Nanobody design against flagellar assembly factor FliW

The starting design is a nanobody that lies against FliW from Paenibacillaceae with all three CDR loops and part of its framework. All conclusions here about structure and binding come from computational prediction, and none from measurement.

Target sequence: MWIETAVLGRIEIAPEQVYLFPKGLPGFEEELRFAILPVEDTGFCYLQSLANAELAFVLINPFSIVPEYEFRLSEEDQLELGIEDQVIVYSIVTLREPFKRSTLNLLAPIVLSPATGSGRQVVLHHNDYGARHPLAAAGEGA

Starting nanobody: QVQLQESGGGLVQAGGSLRLSCAASGSLADVESSGWYRQAPGKQREFVAISIGGGTSYAGSVKGRFTISRDNAKNTVYLQMNSLEPEDTAVYYCNVLYGTLAYWGQGTQVTVSA

Backbone model:
């Protein structure tokens, strides 16, 4: 299918790259469909709105930054996502210069269910994860 | 609101080089990503290069010939284009993703003659 993106122009994507967010994202509740757009050779993806070509979020695999990252989904979240087996997890990032100022949101991951094509931003409870976790390891400067 | 202004386009012979500049009205230190795109007459706008989080990615047709870079002190994104071919003829646009919103420049014409 063809979509319009400001960050990549008009591109053809596979339907499996599209996820339905029935409740949108916090602050963007009317944005119901997003595409996952990997940026080759960088380790980042865009979370691209299908309805608004100018709206995108930058994502990273949080396990690449915090290998011990773990959490439990509530029964409500599991039901809404239709989770049967596996999920895909991303964190929204904020990129800055210098890179050491960059952060990822470990408190509220993006959780995707490939089996149902559904996604949700989930706010975690009963853990110590922060919304502005450093993207670079302390002292790396990146 | 970020405003972008491209410059550095023009007419060049095949095998030549050009450097495009994209001046931003806001600080590039707060930009999530920046990129270059092009549109030839009668074609769709296509991806050329992107810079994100200290990494870069290029379209296969320009890899090895084009280099994206930026100068944060000048709030300027660059596209160095080497070994230009007639197929590189297009209007070149820059964009930035600032926060969650992307902003576009007006474009600059690059024409490569045989």

Numbering runs sequentially along each chain rather than following an antibody scheme. The binder's CDR1 meets the target's Thr94 to Glu97, CDR2 covers a patch around the target's Phe44 and Tyr46, and CDR3 pairs backbone to backbone with the target's Glu54 and Ala56. Each round edits the incumbent, the best design so far, and is compared with it. Edited residues are always the binder's.

Round 1 puts serine in place of Ala29, a CDR1 residue whose backbone hydrogen bonds to that of the target's Glu97. Upon this edit, the modelled complex forms about as readily, and the incumbent stays. Serine keeps the bond and adds some contact with Glu97. A backbone bond probably depends little on the side chain.

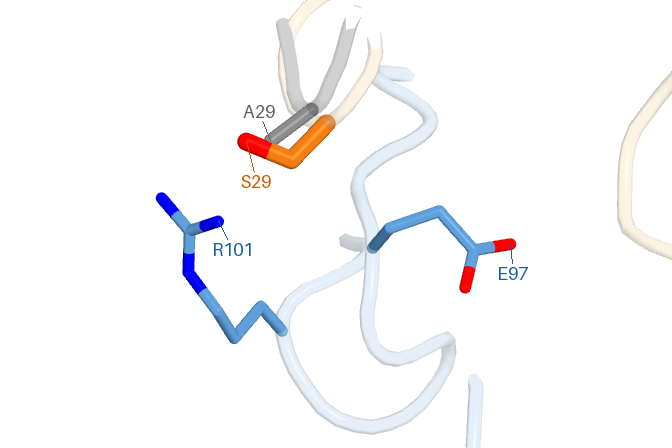
Serine in place of Ala29 near the target's Glu97 and Arg101, with the old side chain gray, the new one orange and target residues blue. Each close-up shows one of several predicted models, with close polar atoms joined by dashes; the text follows the consensus of the predictions, so the two can differ.

Round 2 puts lysine in place of Ala29, glycine in place of Ser57 and tyrosine in place of Leu97. Ala29 bonds to the target's Glu97, Ser57 in CDR2 bonds to the backbone of its Glu40, and Leu97 in CDR3 rests against its Val7, Tyr46 and Ala56. The expectation is that the trio greatly weakens binding, so it is dropped. No reliable binding geometry emerges, and this round alone cannot single out a cause.

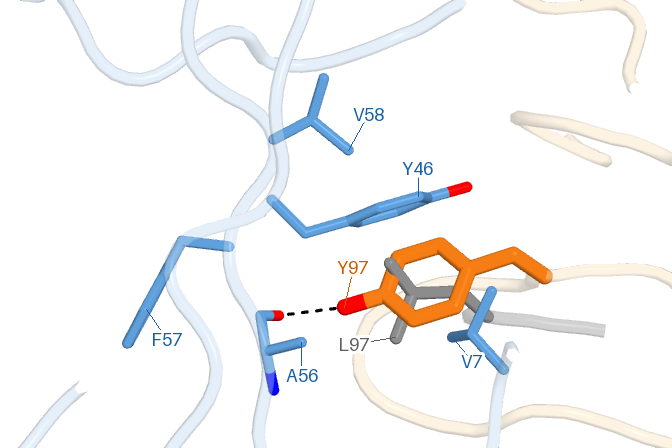
Tyrosine in place of Leu97, with the target's Val7, Tyr46 and Ala56.

Round 3 puts tryptophan in place of Glu32, which in CDR1 touches the target's Thr94 and Leu95 and hydrogen bonds to the Leu95 backbone. The model reports impaired binding, and the edit is discarded. Tryptophan keeps those contacts and reaches the target's Val58, while the binder's Asn72 gains a bond to Glu97. However, the binder's Ile52 loses touch with Leu95, so the large ring may crowd its neighbours.

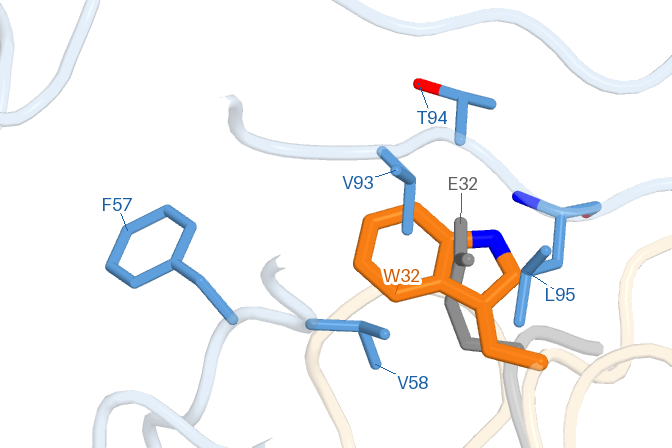
Tryptophan in place of Glu32, with the target's Val58, Thr94 and Leu95.

Round 4 puts isoleucine in place of Gly53, tyrosine in place of Thr56 and arginine in place of Leu101. In CDR2, Gly53 grazes the target's Phe44, Leu95 and Phe99, and Thr56 skims its Glu40 to Thr42. Leu101 in CDR3 lies against the target's Leu55. With these edits, the predicted complex forms far less readily, and none is kept. The nanobody has no dependable placement. Extra bulk in CDR2 is a possible cause, but it is not tested separately.

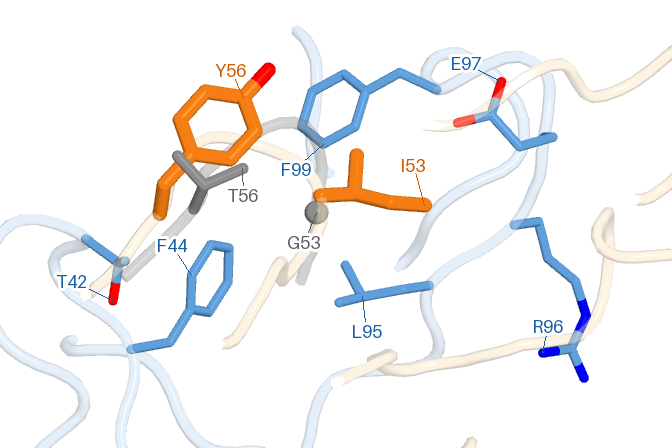
Isoleucine in place of Gly53 and tyrosine in place of Thr56, with the target's Thr42, Phe44, Leu95 and Phe99.

Round 5 puts serine in place of Ala29, alanine in place of Thr100 and arginine in place of Leu101. Ala29 bonds to the target's Glu97. In CDR3, Thr100 pairs with the backbone of the target's Ala56 and touches its Phe57, while Leu101 meets its Leu55. Binding is expected to strengthen, and this design becomes the incumbent. All those contacts persist, and the binder's Asn72 now touches Glu97. Serine alone made little difference, which points toward the CDR3 pair, but neither edit is isolated and the contacts do not explain the gain.

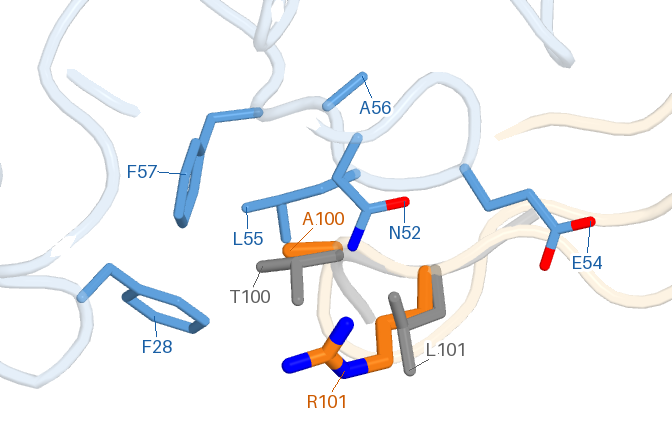
Alanine in place of Thr100 and arginine in place of Leu101, with the target's Glu54, Leu55, Ala56 and Phe57.

Round 6 puts valine in place of Glu32, which in this incumbent adds a salt bridge with the target's Arg96 to its Thr94 and Leu95 contacts. Modelled binding is severely impaired, and the edit is rejected. Valine touches the target's Val58 and Leu95 but loses the hydrogen bond and salt bridge, and the binder's Leu97 parts from Ala56. Nonpolar contact seems a poor substitute for the polar links.

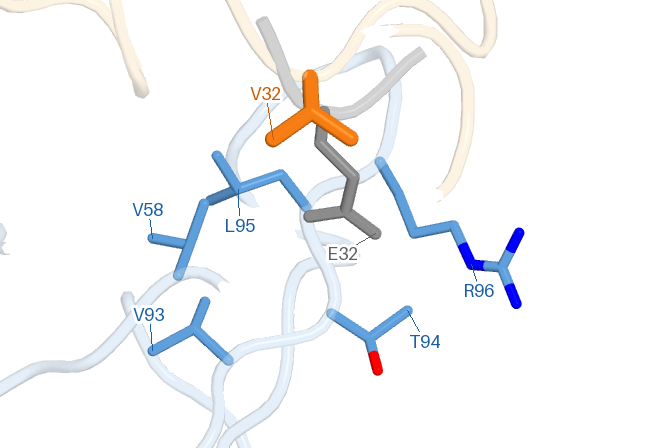
Valine in place of Glu32, with the target's Val58, Leu95 and Arg96.

Round 7 puts tyrosine in place of Leu97, the residue seated among the target's Val7, Tyr46 and Ala56. Upon this edit, the computed complex forms far less readily, so leucine stays. The prediction settles on no trustworthy arrangement, perhaps because a rigid ring cannot fit a space that suits leucine. This edit could by itself account for round 2.

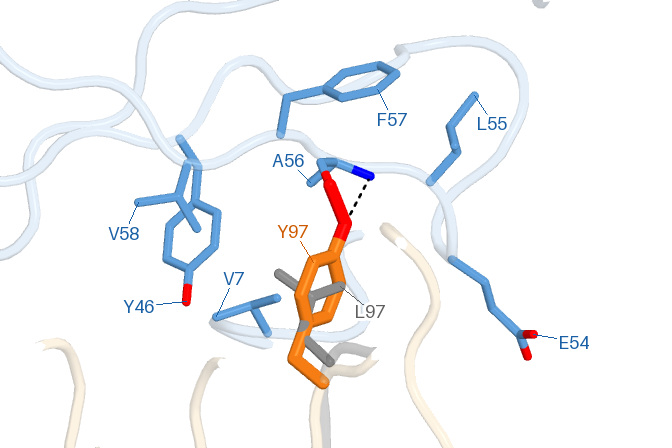
Tyrosine in place of Leu97, with the target's Val7, Tyr46, Ala56 and Val58.

Round 8 puts isoleucine in place of Ala100, which pairs with the target's Ala56 and touches its Phe57. The prediction is that binding weakens, and alanine remains. Isoleucine keeps both interactions and reaches the target's Phe28 and Leu55, yet the binder's Leu97 again loses Ala56. The branched side chain may nudge CDR3 out of its preferred seat.

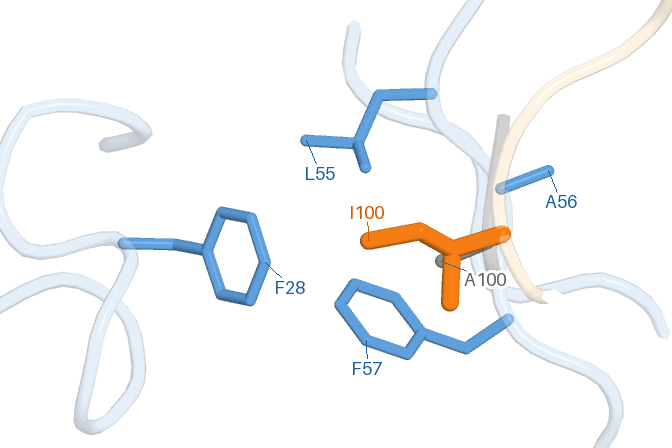
Isoleucine in place of Ala100, with the target's Phe28, Leu55, Ala56 and Phe57.

Round 9 puts arginine in place of Ser29, glutamate in place of Asp30 and leucine in place of Gly55. Ser29 bonds to the target's Glu97, its neighbour Asp30 forms a salt bridge with Arg96, and Gly55 in CDR2 brushes Thr42. The model shows essentially unaltered binding, and the incumbent stands. Arginine keeps the backbone bond and leucine leans on Thr42, while glutamate touches Arg96 without the salt bridge. These positions may be tolerant, or gains and losses may cancel.

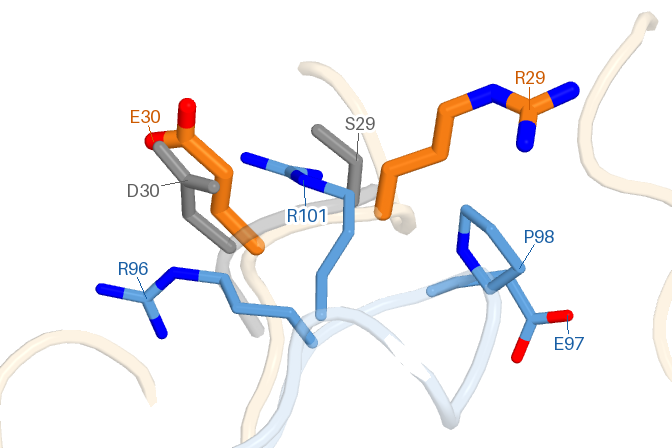
Arginine in place of Ser29 and glutamate in place of Asp30, with the target's Arg96, Glu97 and Arg101.

Round 10 puts leucine in place of Glu32, the partner of the target's Thr94, Leu95 and Arg96. With leucine, the modelled complex forms far less readily, and the edit is dropped. Only nonpolar contact with Leu95 survives. As with valine, the missing polar links are the likely cost.

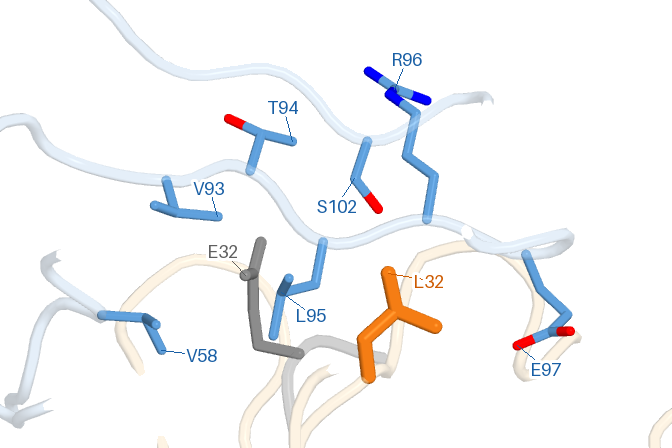
Leucine in place of Glu32, with the target's Thr94, Leu95 and Arg96.

Round 11 puts asparagine in place of Ile52, which from CDR2 contacts the target's Thr42, Phe44, Tyr46, Val58 and Leu95. Binding is expected to weaken sharply, so isoleucine stays. No credible docked position remains. This largely hydrophobic patch probably needs a nonpolar partner, since burying an amide means stripping away its water with little in return.

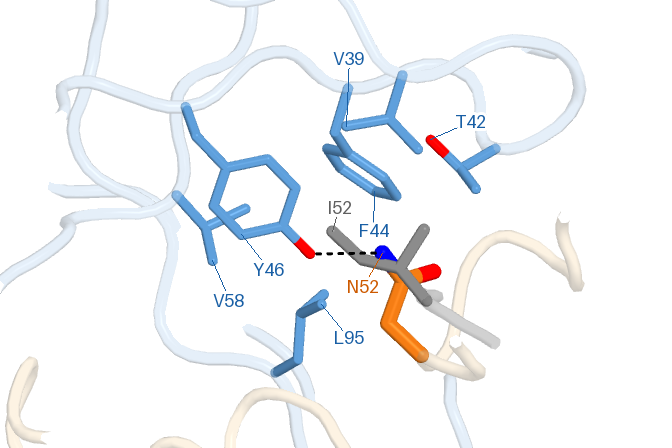
Asparagine in place of Ile52, with the target's Thr42, Phe44, Tyr46, Val58 and Leu95.

Round 12 puts asparagine in place of Thr56, which only skims the target's Glu40, Asp41 and Thr42. Computed binding is about the same, and the incumbent is retained. Asparagine sits just as lightly on those residues, suggesting a rim position where small polar side chains are interchangeable.

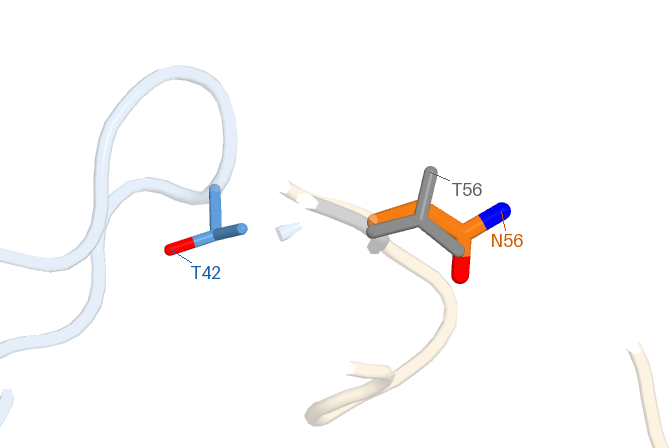
Asparagine in place of Thr56, with the target's Thr42.

Round 13 puts glutamine in place of Asp30, serine in place of Gly53 and valine in place of Ala102. Asp30 bridges to the target's Arg96, Gly53 grazes its Phe44, Leu95 and Phe99, and Ala102 in CDR3 touches and pairs with its Glu54. Upon these edits, the predicted complex forms less readily, and they are discarded. Serine presses on Leu95 and Phe99 and valine reaches the target's Ala6, but glutamine makes no salt bridge and the binder's Ser57 loses its bond to Glu40. Those losses may outweigh the new contacts, though no edit can be blamed alone.

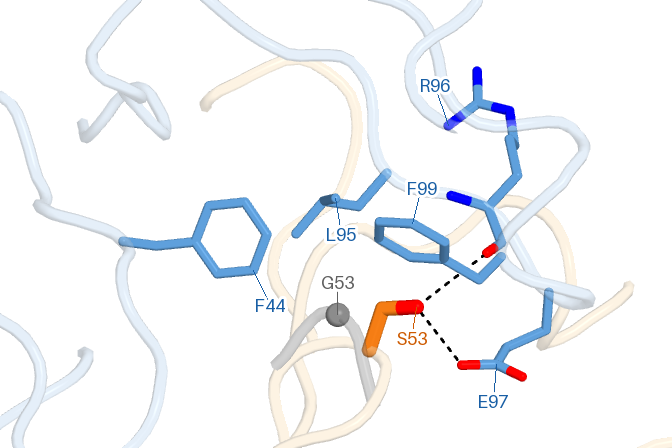
Serine in place of Gly53, with the target's Phe44, Leu95 and Phe99.

Round 14 puts aspartate in place of Glu32, which touches the target's Thr94, bonds to its Leu95 backbone and bridges to its Arg96. The prediction is that binding strengthens, and this design becomes the incumbent. Aspartate keeps the Leu95 bond and touches Val58 but gives up the salt bridge, which therefore appears dispensable. The binder's Tyr37 trades the target's Leu8 for Ala6, and its Ile50 gains Val7. A short polar side chain may hold the bond while letting the surfaces settle together.

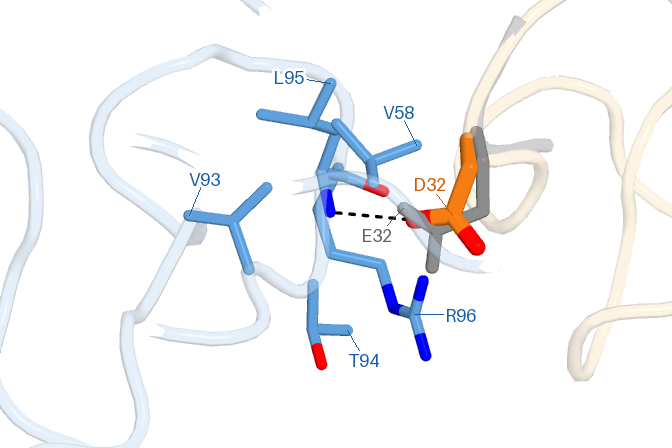
Aspartate in place of Glu32, with the target's Val58, Leu95 and Arg96.

Round 15 puts valine in place of Ala100, still paired with the target's Ala56 and touching its Phe57. The model indicates impaired binding, and alanine is kept. Like isoleucine, valine adds contact with the target's Phe28 and Leu55. Meanwhile the binder's Asp32 loses Val58, and its Tyr37 loses its contact and hydrogen bond with Ala6. Again, local bulk seems to disturb the fit elsewhere.

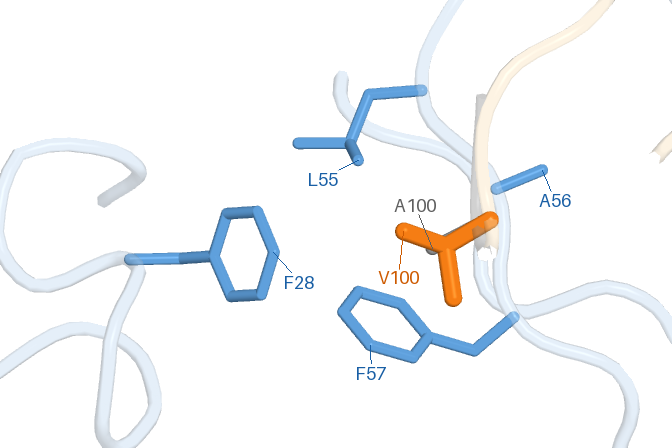
Valine in place of Ala100, with the target's Phe28, Leu55, Ala56 and Phe57.

Round 16 puts phenylalanine in place of Leu97, isoleucine in place of Arg101 and serine in place of Ala102. Leu97 contacts the target's Val7, Tyr46 and Ala56, the binder's Arg101 meets Leu55, and Ala102 pairs with Glu54. With these edits, the modelled complex forms far less readily, and none is carried forward. No reliable placement is found. Given the tyrosine result, the ring at 97 is the leading suspect, though it is not isolated here.

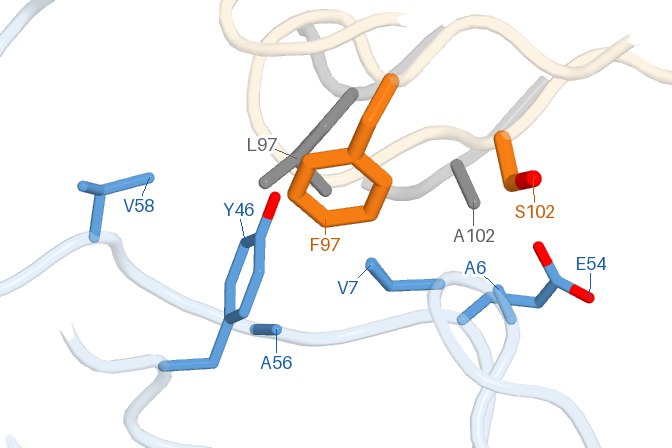
Phenylalanine in place of Leu97 and serine in place of Ala102, with the target's Ala6, Val7, Tyr46, Glu54 and Ala56.

The best design overall comes from round 14 and carries Ser29, Asp32, Ala100 and Arg101. Its interface is modelled with confidence, and its predicted binding is far better than that of the start.

Final nanobody: QVQLQESGGGLVQAGGSLRLSCAASGSLSDVDSSGWYRQAPGKQREFVAISIGGGTSYAGSVKGRFTISRDNAKNTVYLQMNSLEPEDTAVYYCNVLYGARAYWGQGTQVTVSA

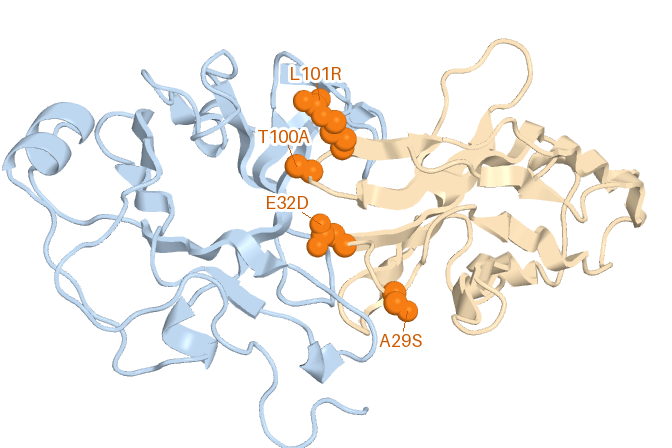
The whole final complex, with the target pale blue, the binder pale orange and side chains that differ from the start as orange spheres.

Against FliW, the predictions favor two aliphatic anchors on the binder: Ile52 on the patch around the target's Phe44, Tyr46 and Val58, and Leu97 among its Val7, Tyr46 and Ala56. They favor a short acidic residue at binder position 32, bonded to the target's Leu95 backbone, and a small one at 100, where CDR3 pairs with the target's backbone. Binder positions 29 and 56 appear more forgiving. The binder's Asp30, Gly53 and Arg101 belong to the best design but are never tested singly, and its framework contacts are left unedited.

The predictions argue against a polar residue at binder position 52, an aromatic ring at 97, hydrophobic or bulky residues at 32, and branched nonpolar ones at 100. At both 32 and 100, a close fit from a small side chain fares better than extra contact from a larger one.